# Nanobody substitutions against a Streptomyces ABM domain-containing protein

Target, an ABM domain-containing protein from Streptomyces: MDEAHRFHLTVTASGRLVMQGWWESETTARRKFTSWVGEYGSMPGARITLTDEQQGSVLTTWPGEG

Starting nanobody, numbered sequentially along the chain: QVQLQESGGGLVQAGGSLRLSCAASGSISSILFMGWYRQAPGKEREFVATITSSGRTNYADSVKGRFTISRDNAKNTVYLQMNSLKPEDTAVYYCAVLLPSPLNPFTLERYWGQGTQVTVSS

Predicted complex (target, then binder):
Amino acid sequence: MDEAHRFHLTVTASGRLVMQGWWESETTARRKFTSWVGEYGSMPGARITLTDEQQGSVLTTWPGEG
Amino acid sequence: QVQLQESGGGLVQAGGSLRLSCAASGSISSILFMGWYRQAPGKEREFVATITSSGRTNYADSVKGRFTISRDNAKNTVYLQMNSLKPEDTAVYYCAVLLPSPLNPFTLERYWGQGTQVTVSS
């Protein structure tokens, strides 16, 4: 598995993919998550998701909870 | 922490204009985006407009062409210019900001103002 593609960040708006990217560092990916929430998180229907592709788990999302 | 102070609300005749202001103060290392929301009696709070630090704006369809959001990053202040006001714009208008927590930069916190009443009479 390519380590450079471990952490996956997606932005969707009402289910439509707007932007995505991959990083090898969790710390870098989490900084990108915050940056993308700032830029894209206020769009109607926005959802931003950070996933660890190696473990198959969601690390964090925007909006965060209920 | 972060404090938000709205001003500029009031009573106005249909077709008139108002300008709302919201100043953010306190521990504000970086604001991710700022915006305005509104809540009419018996309804849920609804999105009106947002602006990012890069200047990207989003508007609810019901206000496009009539409302303009802007910000002064040096003052951490957001403005809402409301033109061609209609009775259906009557609501409490809330300023909101989103920023990373000072305690944990990976935790995002939304802060709300107390709201300012806008009443548009026919």

Nothing was measured in the laboratory, and all structures and effects on binding are model predictions.

## CDR3 and the end of CDR2

The first round made L98Y/F106I in CDR3, and the variant ranked far lower than the start. Binder L98 had rested against target W62, and binder F106 against target R30. The variant could not be placed reliably on the target, so neither substitution could be singled out, and both were dropped.

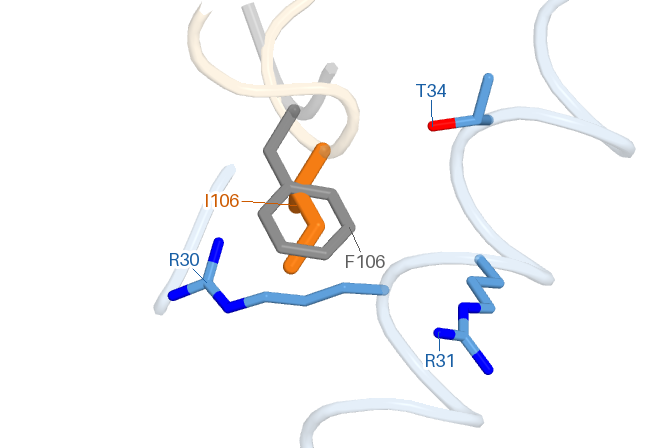
F106I near target R30, R31 and T34, with the old side chain gray, the new one orange and the target's residues blue. Only one of the repeated predictions is pictured each time, with dashes for its possible hydrogen bonds; the description keeps to bonds found in a majority of the models.

N58Y/F106G ranked higher and became the working design. In CDR2, N58 had touched only target M43, whereas Y58 hydrogen-bonded to the backbone of target E39 and lay against S42, M43 and P44. G106 gave up the contact with target R30. A tyrosine offers both a broad ring and a hydroxyl, which plausibly suited this loop, although the two substitutions were not separated.

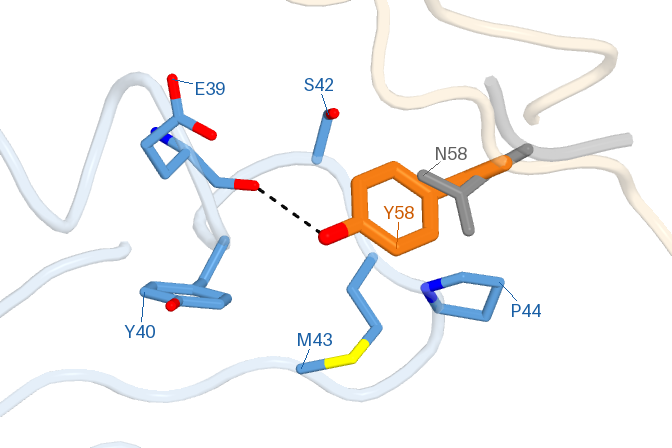
N58Y beside target E39, Y40, S42, M43 and P44.

R110F, in CDR3, ranked far higher and was carried forward. Both side chains contacted target W62, and binder F33 lost its own contact with that residue. An uncharged aromatic ring was probably a better partner for the tryptophan here than a flexible, charged arginine.

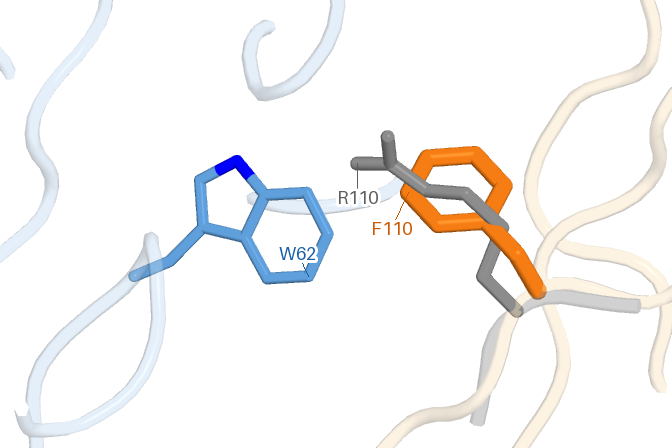
R110F beside target W62.

## CDR1 and CDR2

With T50Y/S54Y in CDR2, the design ranked far lower, and the pair was discarded. Binder T50 had hydrogen-bonded to target S42, and binder S54 to target E39. No dependable pose emerged for the variant. Tyrosine keeps a hydroxyl but holds it much farther from the backbone, so either ring may have crowded a site suited to a short side chain.

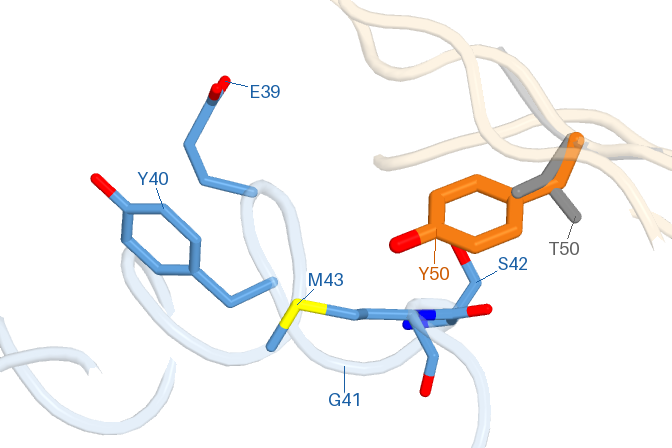
T50Y, laid onto the earlier design's pose, near target E39, Y40, G41, S42 and M43.

S53G left the ranking about level and was not adopted. This CDR2 position only grazed target E39 with either residue, suggesting that the serine contributed little. Binder F33 regained its contact with target W62, without evident benefit.

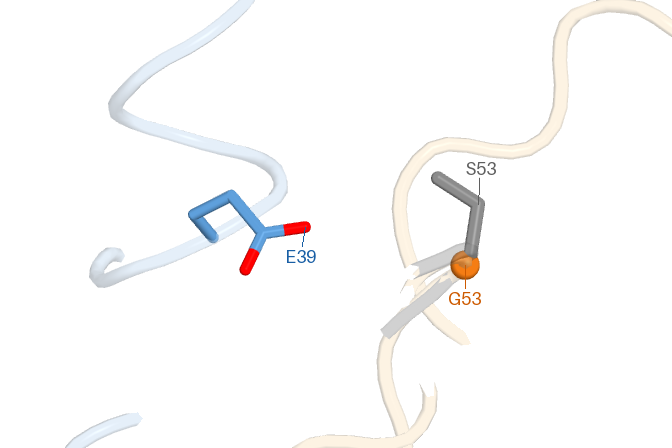
S53G near target E39.

The CDR1 pair L32F/F33V ranked far lower and was set aside. Binder L32 had contacted T34 on the target's helix, while binder F33 covered target G38 and S42. The variant's placement was uncertain. Glycine leaves an open patch that a flat ring can cover and a valine may not reach, but the added bulk at position 32 could equally have been responsible.

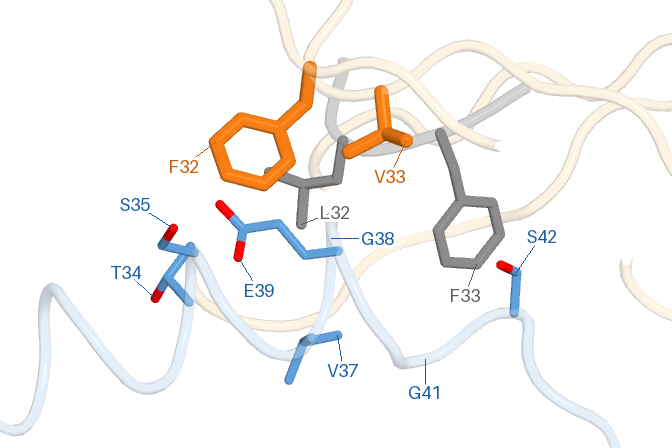
L32F/F33V near target T34, S35, V37, G38, E39, G41 and S42.

Y59F ranked about the same, so the working design kept its tyrosine. Either ring at this CDR2 position made only marginal contact with target P44, and the hydroxyl appeared dispensable.

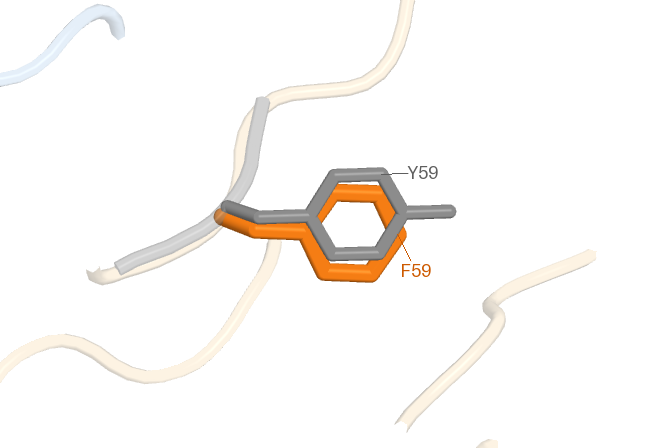
Y59F, with no target residue close enough to be drawn.

The next round introduced T52K/S54L in CDR2, which ranked far lower and was rejected. Binder T52 had sat against target G38 and E39, with binder S54 hydrogen-bonded to the glutamate. Lysine might in principle pair with that acid, but the model found no convincing pose. The lysine's length or the leucine's inability to form a side-chain hydrogen bond may have been at fault.

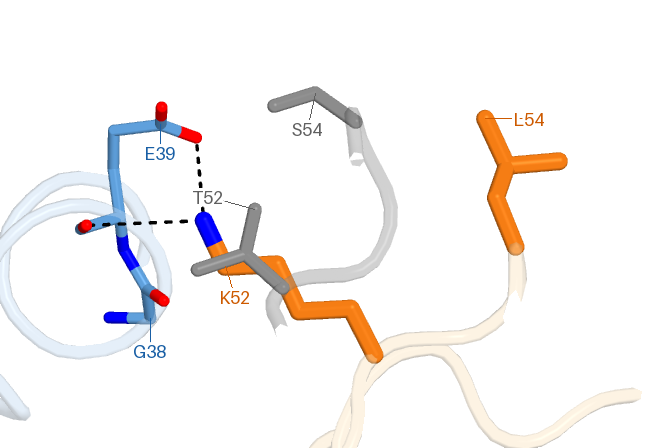
T52K/S54L near target G38 and E39.

L32F on its own also ranked far lower, and the leucine stayed. The phenylalanine kept the contact with target T34 and added G38, so the contacts did not explain the drop. This substitution could have accounted for the earlier L32F/F33V result, leaving the effect of the valine unknown.

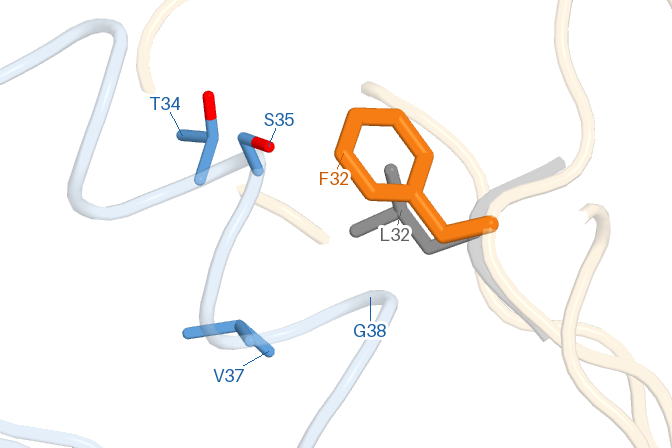
L32F beside target T34, S35, V37 and G38.

R56M/Y58S, in CDR2, ranked far lower and was not retained. It removed the salt bridge from binder R56 to target E39, together with Y58's backbone hydrogen bond and loop contacts. The nanobody adopted a different pose, with M56 against target M19, W36 and Y40, and S58 touching M19 and hydrogen-bonding to the backbone of Q20. The original pair probably helped to fix the nanobody's orientation.

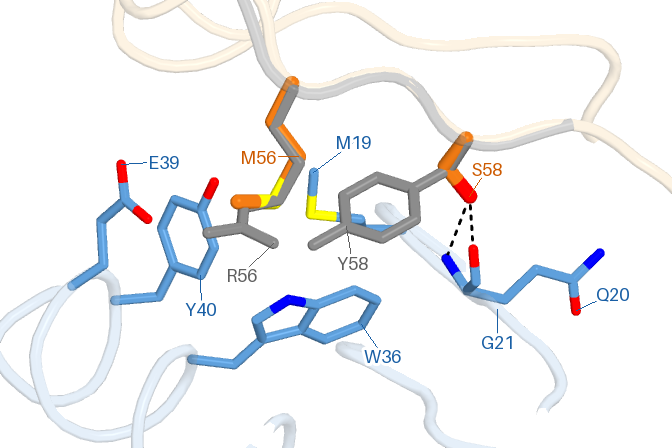
R56M/Y58S, with the old binder laid onto the new pose, near target M19, Q20, G21, W36, E39 and Y40.

## Around the target's helix and W62

Combining S54Y in CDR2 with F110A in CDR3 gave a design that ranked far lower and was dropped. Binder S54 had bonded to target E39 and binder F110 had leaned on target W62, and the variant had no well-defined pose. Losing the ring was a likely cost, given the R110F result, but S54Y confounded the comparison.

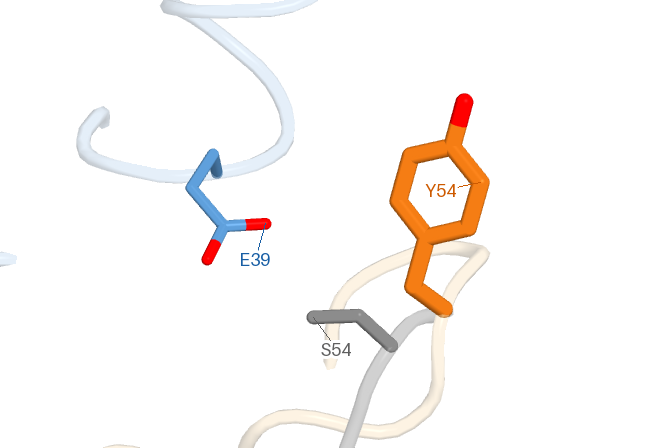
S54Y near target E39.

F33Q/L98E likewise ranked far lower and went no further. Binder F33 in CDR1 had covered target G38 and S42, and binder L98 in CDR3 had met target W62. No trustworthy pose was obtained. Both substitutions put polar groups into nonpolar contacts, and burying a glutamate's charge could have been especially costly.

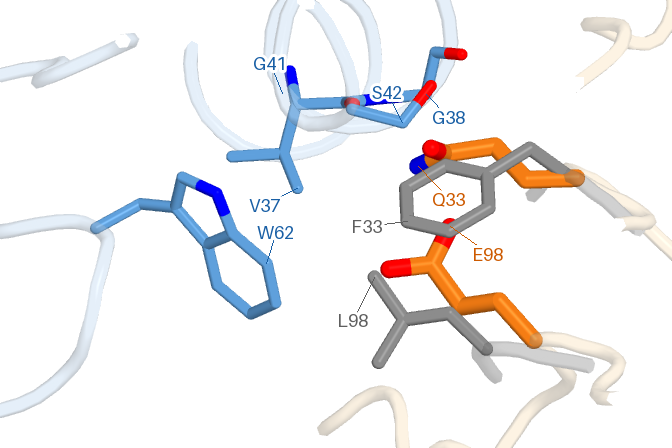
F33Q/L98E, laid onto the earlier design's pose, near target V37, G38, G41, S42 and W62.

L108F, in CDR3, ranked higher and joined the working design. The leucine had contacted target V37 and W62, and the phenylalanine kept these while reaching the target's F33 and T34. In CDR1, binder L32 also gained target G38, and binder F33 gained target G41. The larger ring appeared to fill the hydrophobic space between the helix and W62 more completely.

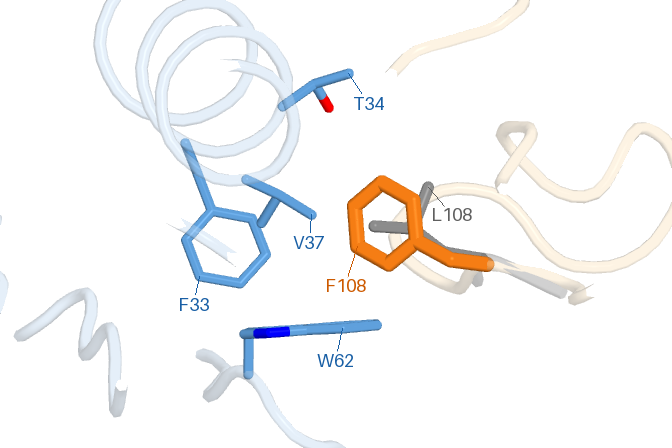
L108F beside target F33, T34, V37 and W62.

Y58N/F108L, which restored two starting residues, ranked far lower and was discarded. N58 still touched the target's S42–P44 loop and hydrogen-bonded to S42, but lacked the bond to the E39 backbone. L108 no longer reached target F33 or T34, and binder framework residue F47 lost target P44. The result was consistent with a preference for both rings, though only position 108 had been tested alone.

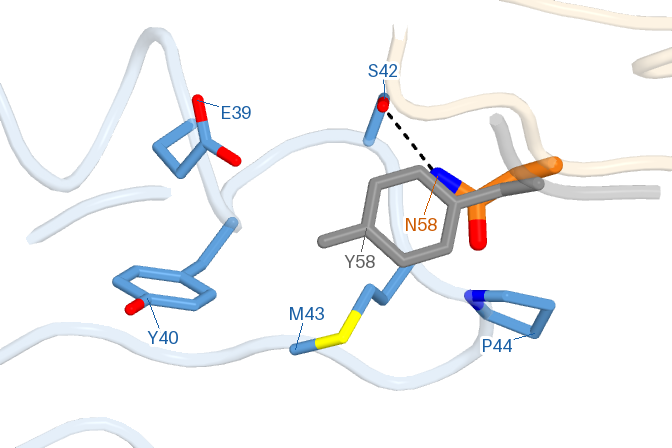
Y58N beside target E39, Y40, S42, M43 and P44.

The single CDR3 substitution L98Q ranked far lower, so L98 was kept. Glutamine still touched target W62, but the pose shifted, separating binder F110 from W62 and binder L32 from target T34. The leucine thus seemed to support its neighbors' packing as well as its own. Because L98Y had also been part of a much lower-ranked variant, a larger side chain was not an evident alternative.

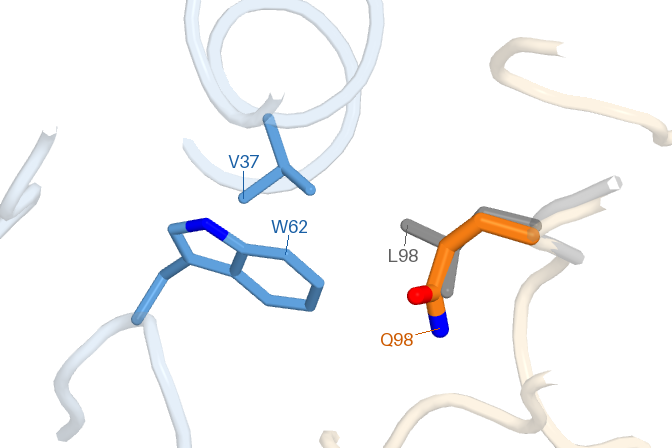
L98Q beside target V37 and W62.

## The target's G38–P44 stretch

T52I/Y58T, in CDR2, ranked far lower and was not carried forward. I52 still contacted target E39, but T58 reached only P44, giving up the tyrosine's hydrogen bond and its contacts with S42 and M43. Binder R56 gained a bond to the E39 backbone, while binder S54 lost its bond to E39, and binder L32 and F33 lost target T34 and G38, respectively. The disturbance reached CDR1 but could not be assigned to either substitution.

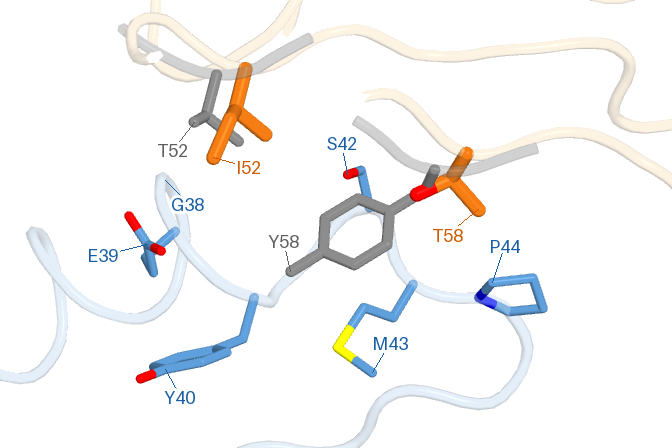
T52I/Y58T near target G38, E39, Y40, S42, M43 and P44.

Tested alone, F33Q in CDR1 ranked far lower, and the phenylalanine remained. The glutamine hydrogen-bonded to target S42 and the G38 backbone and still touched G38, but no longer covered G41. Binder T52 gained a hydrogen bond to target E39 and binder Y58 packed against it, whereas binder T50 lost its bond to target S42 and binder F47 left target P44. The new polar contacts apparently did not compensate for a flat ring over the glycines.

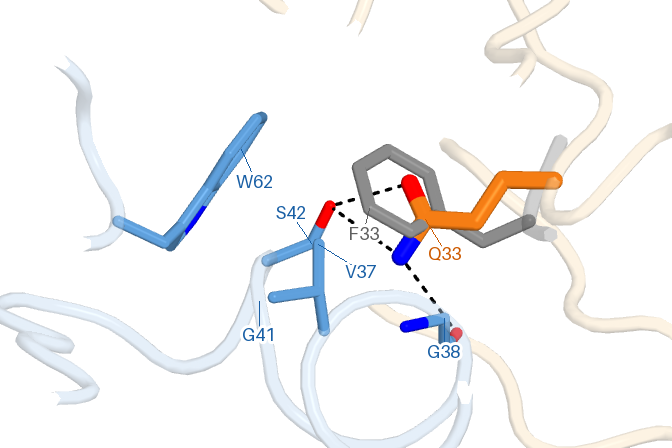
F33Q beside target V37, G38, G41, S42 and W62.

S54T, in CDR2, ranked about level with the working design and was not adopted. Threonine preserved the hydrogen bond to target E39, and binder R56 added packing against that residue. A short side chain with a hydroxyl seemed sufficient, with room for an extra methyl group.

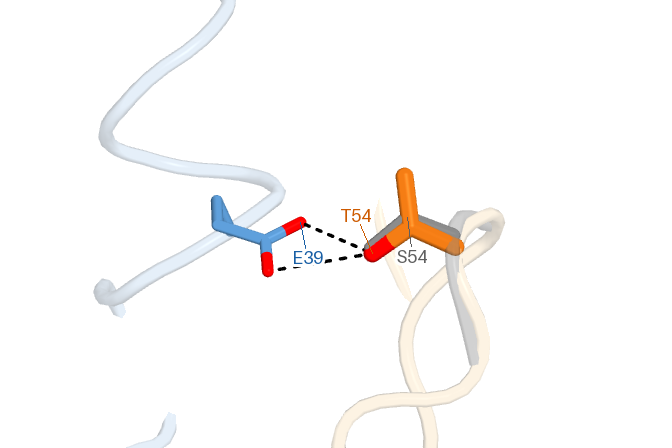
S54T beside target E39.

## The whole interface

The best design carried N58Y/F106G/L108F/R110F and ranked far higher than the start, with a confidently predicted interface.

Final nanobody: QVQLQESGGGLVQAGGSLRLSCAASGSISSILFMGWYRQAPGKEREFVATITSSGRTYYADSVKGRFTISRDNAKNTVYLQMNSLKPEDTAVYYCAVLLPSPLNPGTFEFYWGQGTQVTVSS

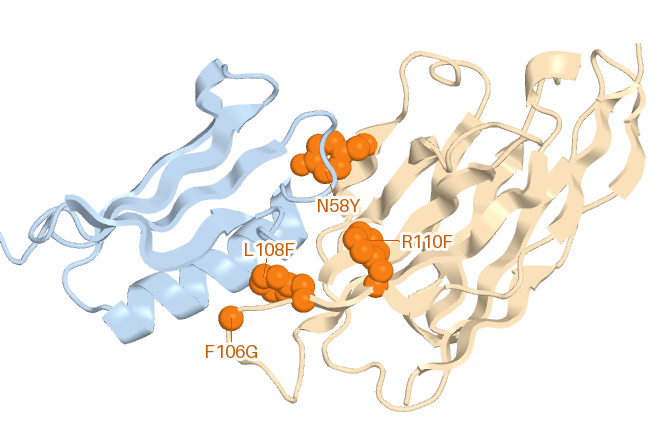
The final complex, with the target pale blue, the binder pale orange and the side chains that differ from the start as orange spheres.

The predictions favored a hydrophobic CDR3 cluster around target W62: leucine at binder position 98, phenylalanine at 110, and phenylalanine at 108 extending to the target's F33, T34 and V37. The contact with target R30 appeared expendable. In CDR1, they favored leucine at 32 against target T34 and G38, and phenylalanine at 33 over G38, G41 and S42.

Around target E39 and S42, the favored CDR2 was polar, with threonine at 50 and 52, serine or threonine at 54, and arginine at 56 for the salt bridge. Tyrosine at 58 linked the E39 backbone to the adjoining loop, with framework F47 against target P44. Most of this CDR2 evidence came from paired substitutions, while positions 53 and 59 tolerated the small changes tried.

The clearest choices to avoid, by prediction, were glutamine at 33 or 98 and phenylalanine at 32. Larger side chains at 50 or 52, bulky ones at 54, and replacements of R56 or Y58 were disfavored in combination.